Side-chain swaps in a nanobody against a HigA antidote protein

The target is a HigA family addiction module antidote protein from Actinomycetes.

Target sequence: MSNSSTTTENDRIEPIHPGEILMEDFIEGFGITQNKLAVSIGVPPRRINEIVHGKRGITADTAIRLARYFGTSEEFWMNLQSHYELRTERRALMDQVEAITPLERT

Starting nanobody, numbered sequentially rather than by an antibody scheme: QWQLVESGGGLVQAGGSLRLSCTASGFTVSSNLMGWYRQTAGNEREWVAFIVKKGGTLYADSVKGRFTISRDNAKNTVYLQMNSLKPEDTAVYYCAAFSKEGGYGRHWGQGTPVTVSS

Predicted structure:
């Protein structure tokens, strides 16, 4: 179901946590383990585990390491993270945002 | 065994459009992360777009809003629709697959050149 309620113009697309992409399309896609990834990019295994379970976001540090290892751009990971945060937060803050008067129009 | 064949490249004027195709044999596009990369002379390949197994799409900032990746599962083909082309988009475009089946790793096509003239 793409559209079920009236919200922002992006309500048709569910936000995907970057950890889901990392786990399903990269870790499982390349047939490696979370531990192998963590060791390969020099981060604690707990960081990878928390990212894939949606408990931790991807920081710039992690994005740079993932980009080098998997051959994406650094911005690929940062844009996934930023898009997720904005989409999630915008849905949560919609009424509050509507109450803000833009500076130029006041 | 496993093969990716790109097509659809060519010469186009700035502001024009091209549609690239990538047909896979030996594996199923819908079961794998598929993508497009591009490469200019003297540079490393840069990521352009991915389509993930569940159908979501992801784009590099430089092409977002102008390029659309899609797939046709019946034809086992991935497409890159390139609109509002700029001279900066001139590159050899490579289809890529990320598959655990038949061996782990990234698989590449031969590439299809795209030239955007001003």
């Amino acid at each position: 179901m793409s559209n079920s309620s009236t919200t922002t113009e992006n309500d048709r697309i569910e936000p995907i946590h970057p950890g889901e992409i990392l786990m399903e399309d990269f870790i499982e896609g390349f047939g490696i383990t979370q531990n192998k990834l963590a060791v390969s990019i020099g981060v604690p295994p707990r960081r990878i585990n928390e990212i894939v379970h949606g408990k931790r976001g991807i920081t710039a540090d992690t994005a740079i390491r993932l980009a080098r290892y998997f051959g994406t751009s650094e911005e690929f990971w940062m844009n996934l993270q930023s898009h997720y945060e904005l989409r999630t937060e915008r849905r949560a803050l919609m009424d509050q945002v509507e109450a803000i008067t833009p500076l130029e129009r006041t | 065994q496993w093969q990716l064949v790109e097509s659809g490249g060519g010469l186009v004027q700035a502001g024009g459009s091209l549609r690239l195709s990538c047909t896979a044999s030996g594996f199923t596009v819908s079961s794998n992360l598929m993508g497009w990369y591009r490469q200019t002379a003297g540079n490393e390949r840069e990521w352009v777009a991915f389509i993930v197994k569940k159908g979501g799409t992801l784009y590099a900032d430089s092409v977002k809003g102008r390029f659309t990746i899609s797939r046709d599962n019946a034809k086992n083909t991935v497409y890159l629709q390139m609109n509002s082309l700029k001279p900066e988009d001139t590159a050899v475009y490579y289809c890529a697959a990320f598959s655990k089946e038949g061996g782990y790793g990234r698989h590449w096509g031969q590439g299809t050149p795209v030239t955007v003239s001003s």

Every structure and effect here is computed rather than measured, with each effect drawn from a comparison of predicted interfaces.

Step 1. The starting nanobody cannot be placed reliably on the target, so its contacts are unknown. What follows from histidine in place of Phe98 and aspartate in place of Gly105, both in its CDR3 loop?

Result: The predicted effect is negative, and the start remains the running best. The placement is still uncertain, so no contacts explain the drop.

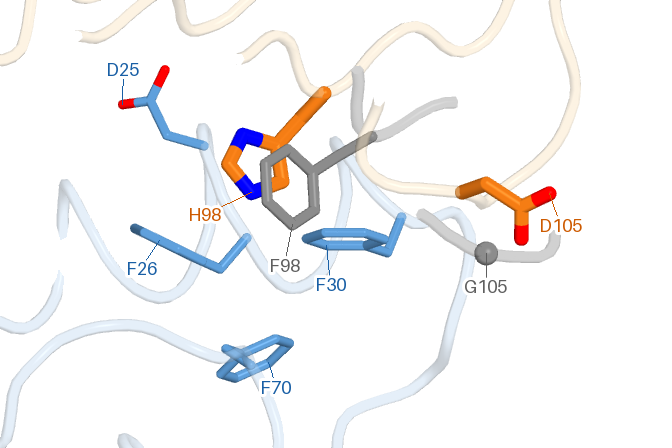
Histidine for Phe98 and aspartate for Gly105 near the target's Phe26, Phe30 and Phe70, with old side chains gray, new ones orange and target residues blue. These views use one predicted model apiece and draw its polar contacts as dashes; the discussion ignores those that don't recur across predictions.

Step 2. How does lysine fare in place of Leu33, a CDR1 residue with no established partners?

Result: It ranks lower and is dropped. Without a dependable model of the complex, the cause stays open.

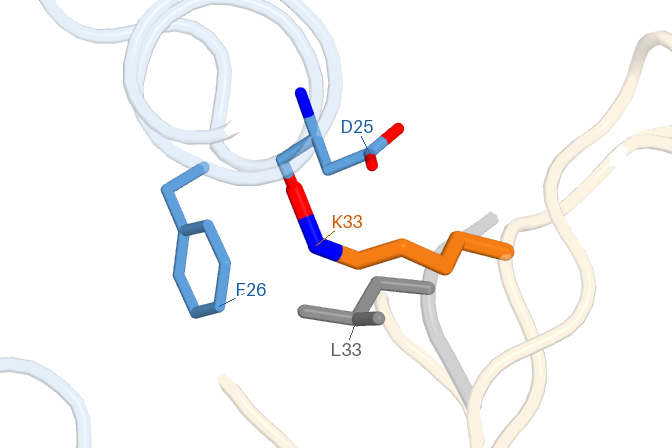
Lysine for Leu33, beside the target's Asp25 and Phe26.

Step 3. What about threonine in place of Val52 in CDR2 and glycine in place of Tyr104 in CDR3, whose contacts are likewise unknown?

Result: The ranking is essentially unchanged, and neither swap is kept. Thr52 rests against the target's Ile21, and Gly104 grazes its Phe30.

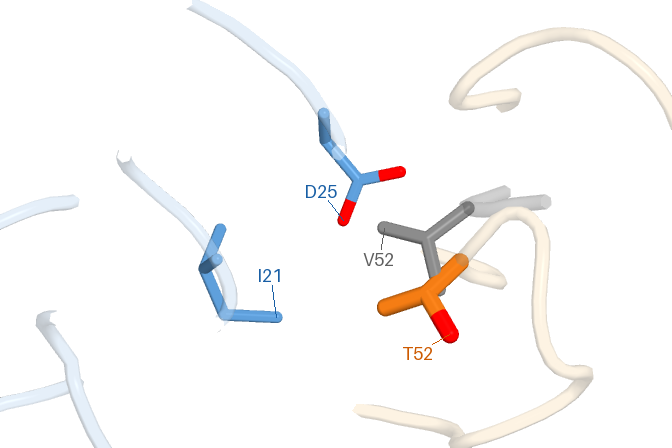
Threonine for Val52, with the target's Ile21 and Asp25.

Step 4. Still without known contacts, what happens when CDR3 takes alanine in place of Phe98 and tryptophan in place of Arg106?

Result: The pair comes out far ahead in the prediction and becomes the running best. Ala98 sits against the target's Gly29 and Phe30, while Trp106 lies on that same phenylalanine and hydrogen-bonds to the target's Phe70 backbone. A small side chain may make room for Phe30 while a broad ring covers it, though this step cannot divide the credit.

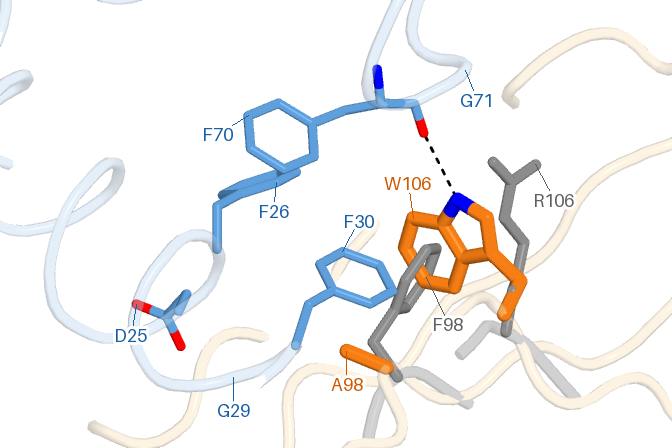
Alanine for Phe98 and tryptophan for Arg106, with the target's Gly29, Phe30 and Phe70.

Step 5. In CDR2, Phe50 meets the target's Phe26, Thr72 and Phe76, and Gly56 just reaches its Ile16. What comes of leucine in place of Phe50 and serine in place of Gly56?

Result: Predicted affinity is lower. Leu50 retains only the target's Phe76, and Ser56 skims its Glu9 and Ile16. Leucine may be too small to span the aromatic patch, although the serine could also contribute.

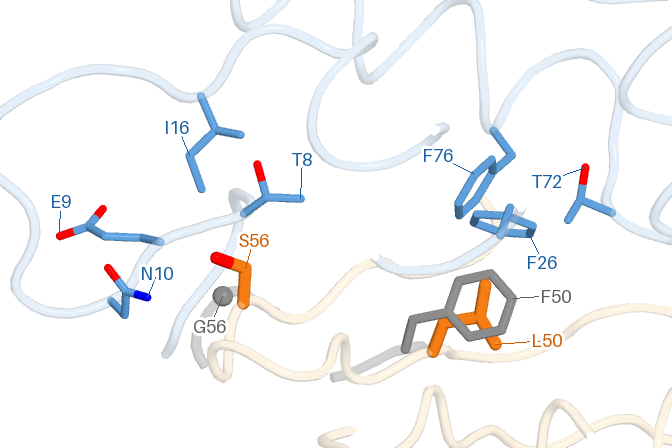
Leucine for Phe50 and serine for Gly56, with the target's Glu9, Ile16, Phe26, Thr72 and Phe76.

Step 6. The binder's Tyr104 lies against the target's Phe30 and Gly31, and its Gly105 brushes that phenylalanine. How do glycine in place of Tyr104 and alanine in place of Gly105 compare?

Result: They are favored by the calculation, and both join the running best. Each makes only faint contact with the target's Phe30, so added packing does not explain the gain. The loop may settle more easily, but neither swap is isolated.

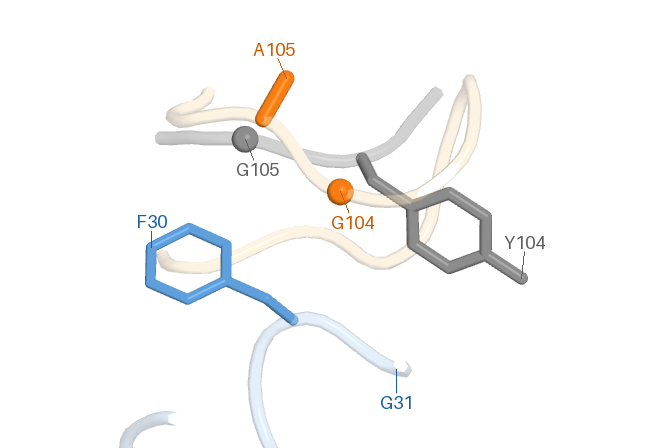
Glycine for Tyr104 and alanine for Gly105, by the target's Phe30 and Gly31.

Step 7. Leu58 in CDR2 leans on the target's Phe76 and Leu80. What does tyrosine do in its place?

Result: The predicted effect is positive, and Tyr58 is carried forward. It keeps both partners, and the binder's framework Trp47 gains contact with the target's Ser73. A flat ring probably covers this hydrophobic helix face more fully than leucine does.

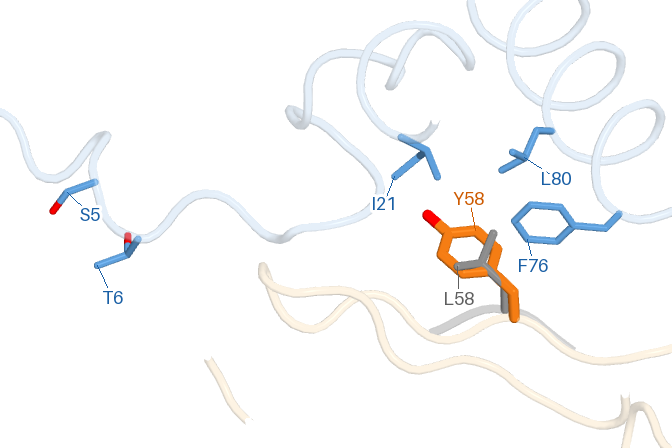
Tyrosine for Leu58, with the target's Ile21, Phe76 and Leu80.

Step 8. In CDR3, Ser99 grazes the target's Gly29 and Phe30, while Trp106 engages its Phe30 and the Phe70 backbone. What is the effect of threonine in place of Ser99 and methionine in place of Trp106?

Result: This variant comes out behind in the prediction. Thr99 stays peripheral, and Met106 keeps the target's Phe30 but loses the hydrogen bond. The binder's Tyr37 also stops packing against the target's Gly71. Methionine's lack of a side-chain hydrogen-bond donor is a plausible cause.

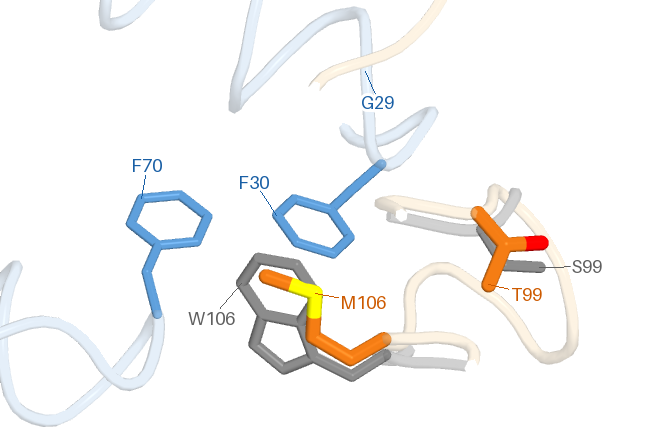
Threonine for Ser99 and methionine for Trp106, with the target's Gly29, Phe30 and Phe70.

Step 9. The binder's Leu33 touches the target's Asp25 and Phe26, and its Phe50 spans the target's Phe26, Thr72 and Phe76. How does the design fare with glutamine in place of Leu33 and leucine in place of Phe50?

Result: It ranks lower, and the binder moves. Gln33 hydrogen-bonds to the target's Asp25 backbone and meets its Gly29 and Phe30, while Leu50 keeps only Phe26. The binder's Lys53 trades hydrogen bonds with the target's Glu24 and Asp25 for one with Gly29. Reduced hydrophobic bulk may let the interface slide.

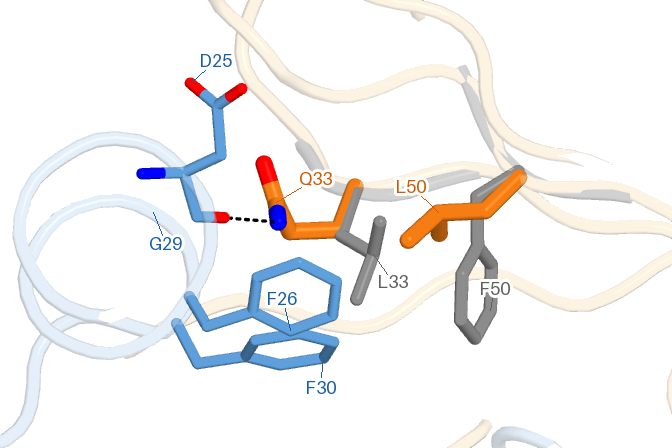
Glutamine for Leu33 and leucine for Phe50 near the target's Asp25, Phe26 and Phe30, with the old binder laid onto the new pose.

Step 10. Ala98 nestles against the target's Gly29 and Phe30, and Gly104 skims the latter. What if the binder has histidine in place of Ala98 and tyrosine in place of Gly104?

Result: Predicted affinity is far lower. In a shifted pose, both new rings touch the target's Phe30, and Tyr104 also reaches its Gly31. The binder's Leu33 loses the target's Asp25, and its Lys100 loses Phe30. Crowding by either ring could be responsible.

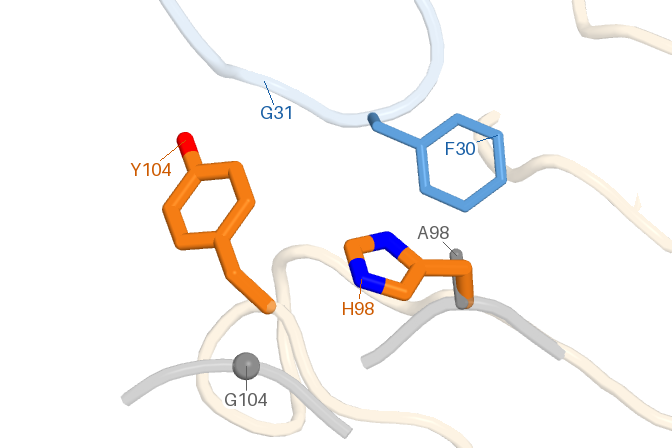
Histidine for Ala98 and tyrosine for Gly104 at the target's Phe30 and Gly31, with the old binder laid onto the new pose.

Step 11. What does methionine alone do in place of Ala98, next to the target's Gly29 and Phe30?

Result: It is strongly disfavored by the calculation. Met98 keeps both partners, but the binder shifts, its Tyr37 and Lys100 losing their packing with the target's Gly71 and Phe30, respectively. Since methionine is also nonpolar, size is the likely problem.

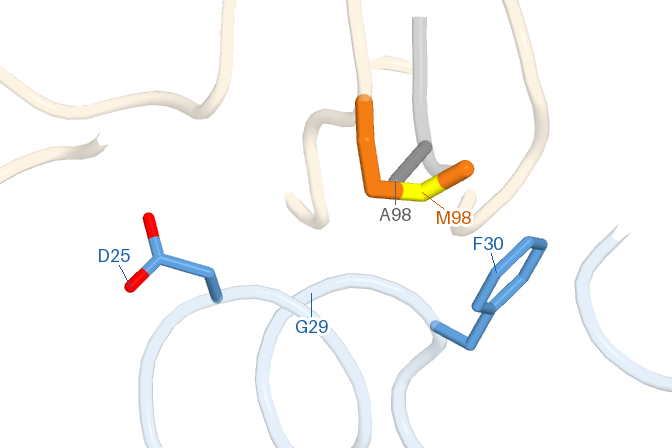
Methionine for Ala98, with the target's Asp25, Gly29 and Phe30.

Step 12. Leu33 rests on the target's Asp25 and Phe26, and Gly104 just reaches its Phe30. How do arginine in place of Leu33 and tyrosine in place of Gly104 perform?

Result: The predicted effect is strongly negative, and the binder can no longer be placed with confidence. Despite the nearby aspartate, a long charged chain may suit the aromatic surface poorly, though the tyrosine may share the blame.

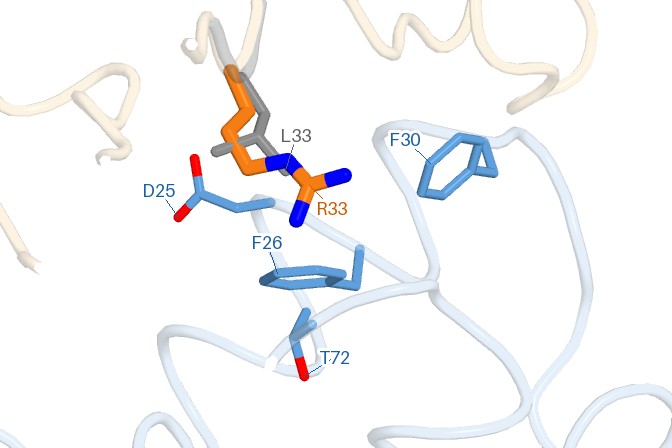
Arginine for Leu33 near the target's Asp25 and Phe26, with the variant laid onto the earlier pose.

Step 13. Trp106 covers the target's Phe30 and hydrogen-bonds to its Phe70 backbone. What happens with arginine in place of Trp106 and no other swap?

Result: The design ranks far lower. Arg106 keeps the hydrogen bond but loses the packing, and the pose shifts, parting the binder's Phe50 and Val52 from the target's Phe76 and Ile21. The bond alone is apparently insufficient. As methionine offered only the packing, tryptophan probably suits this site by supplying both.

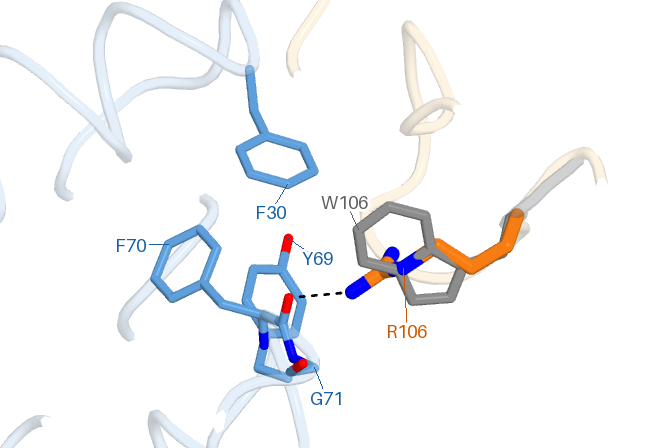
Arginine for Trp106 by the target's Phe30 and Phe70, with the old binder laid onto the new pose.

Step 14. In CDR2, Phe50 contacts the target's Phe26, Thr72 and Phe76, and Val52 its Ile21 and Asp25. What follows from arginine in place of Phe50 and lysine in place of Val52?

Result: The pair comes out far behind in the prediction, leaving no trustworthy placement. Burying two charges against a largely nonpolar patch is probably costly.

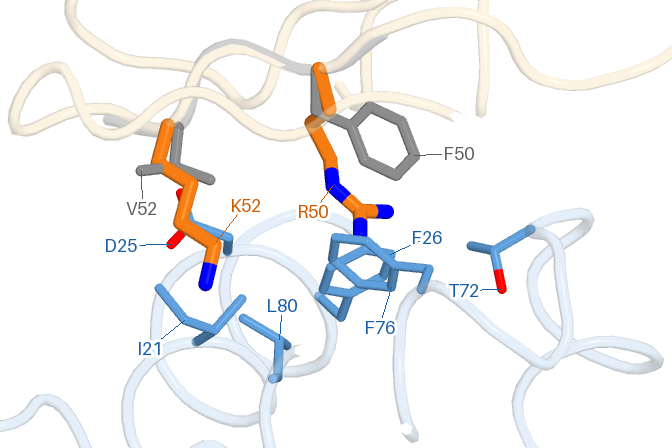
Arginine for Phe50 and lysine for Val52 near the target's Ile21, Asp25, Phe26 and Phe76, with the variant laid onto the earlier pose.

Step 15. Ser99 makes only glancing contact with the target's Gly29 and Phe30. What does threonine in its place do on its own?

Result: Predicted affinity is about the same, and serine stays. Thr99 makes the same light contacts. This suggests that the loss in step 8 came mainly from replacing Trp106.

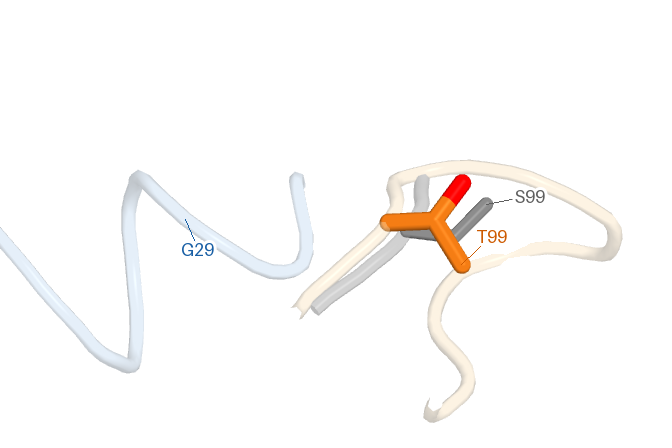
Threonine for Ser99, beside the target's Gly29.

Step 16. With Leu33 on the target's Asp25 and Phe26, and Gly104 at the edge of its Phe30, how do isoleucine in place of Leu33 and tyrosine in place of Gly104 fare?

Result: The calculation strongly disfavors them. The binder shifts, bringing Ile33 to the target's Gly29 and Phe30 and Tyr104 to its Ile32, while Phe50 and Val52 lose the target's Phe76 and Ile21. Isoleucine's branching near the backbone, tyrosine's bulk or both may upset the fit.

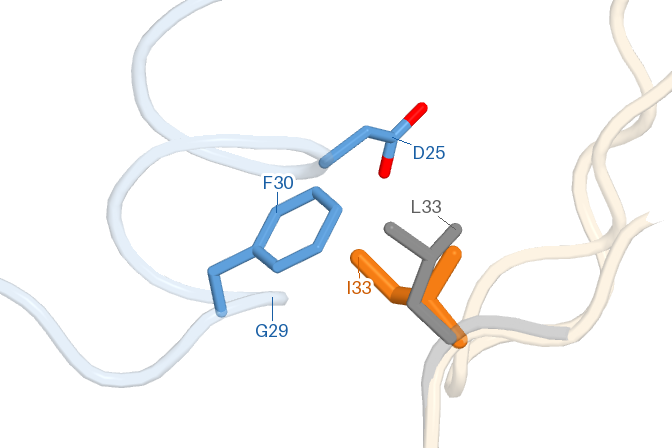
Isoleucine for Leu33 near the target's Asp25, Gly29 and Phe30, with the old binder laid onto the new pose.

Step 17. In CDR3, Lys100 lies along the target's Phe30 and Gly31, and Trp106 engages its Phe30 and Phe70. What comes of histidine in place of Lys100 and valine in place of Trp106?

Result: Predicted affinity is much lower. His100 hydrogen-bonds to the target's backbone at Glu28 and Gly29, and the binder's Gly104 gains a backbone bond to the target's Phe30. Val106 still touches Phe30 but loses the bond to Phe70. The new bonds may not make up for the missing ring, although the swaps are not separated.

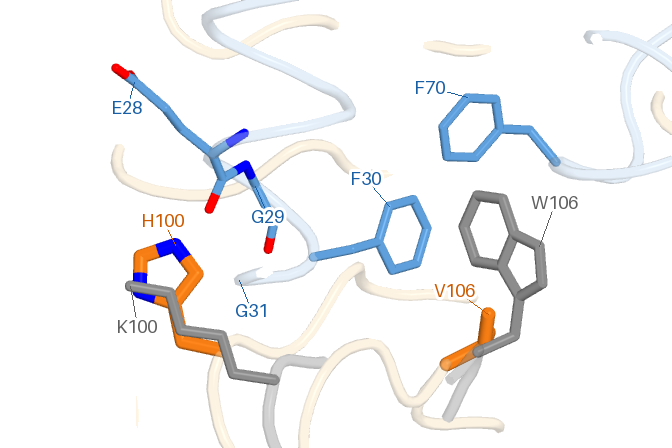
Histidine for Lys100 and valine for Trp106, with the target's Glu28, Gly29, Phe30 and Phe70.

Step 18. Leu33 meets the target's Asp25 and Phe26, and Tyr58 its Phe76 and Leu80. What about arginine in place of Leu33 and isoleucine in place of Tyr58?

Result: This variant ranks far lower, with a pose too uncertain to interpret. A penalty for charge at binder position 33 would fit steps 2 and 12, and a cost for losing the ring at 58 would fit step 7.

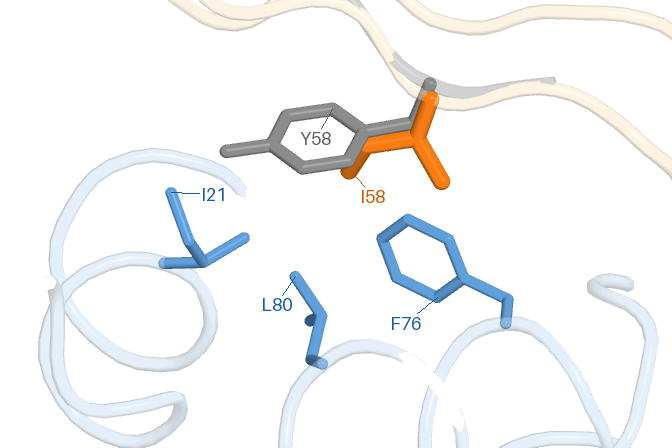
Isoleucine for Tyr58 near the target's Ile21, Phe76 and Leu80, with the variant laid onto the earlier pose.

Step 19. Leu33 and Phe50 share the target's Phe26, the first also touching its Asp25 and the second its Thr72 and Phe76. How do histidine in place of Leu33 and tyrosine in place of Phe50 compare?

Result: The predicted effect is large and negative. In a shifted pose, His33 moves to the target's Phe30, and Tyr50 gives up its Phe76 contact while hydrogen-bonding to the Phe70 backbone. The binder's Lys53 loses hydrogen bonds to the target's Glu24 and Asp25, and its Lys54 a salt bridge to Glu20. The added polar groups may draw the binder out of alignment.

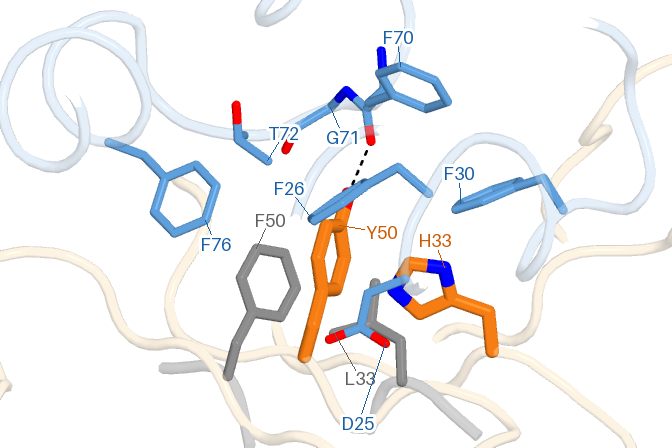
Histidine for Leu33 and tyrosine for Phe50, with the target's Phe26, Phe30, Phe70, Thr72 and Phe76.

The best design overall is the one from step 7, which ranks far higher than the start and has a confidently predicted interface. It differs from the start by Tyr58, Ala98, Gly104, Ala105 and Trp106.

Final sequence: QWQLVESGGGLVQAGGSLRLSCTASGFTVSSNLMGWYRQTAGNEREWVAFIVKKGGTYYADSVKGRFTISRDNAKNTVYLQMNSLKPEDTAVYYCAAASKEGGGAWHWGQGTPVTVSS

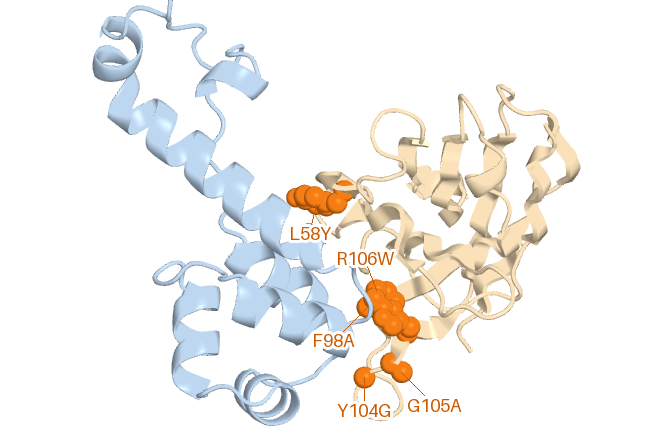
The whole final complex, with the target pale blue, the binder pale orange and side chains that differ from the start as orange spheres.

The predictions favor a binder that fits closely around the target's Phe30. That means a small residue at binder position 98 and tryptophan at 106, which also hydrogen-bonds to the target's Phe70 backbone, with Lys100 lying alongside. Glycine at 104 and alanine at 105 are favored as a pair, while 99 accepts serine or threonine.

Across the target's Ile21, Phe26, Phe76 and Leu80, they favor nonpolar and aromatic side chains: leucine at binder position 33, phenylalanine at 50, valine at 52 and tyrosine at 58, supported by framework Trp47. Polar contacts, untested by any swap, complete the modelled interface. The binder's Lys53 and Lys54 engage the target's Glu20, Glu24 and Asp25, while its Tyr37 and Asp61 hydrogen-bond to the target's Gly71 and Asn79, respectively.

The clearest things to avoid are bulk at 98 and loss of the tryptophan at 106. Mostly on the evidence of paired swaps, the predictions also discourage charge at 33, 50 or 52, other replacements of Leu33 or Phe50, and a return to tyrosine at 104. They favor preserving the close nonpolar fit over gaining hydrogen bonds at its expense.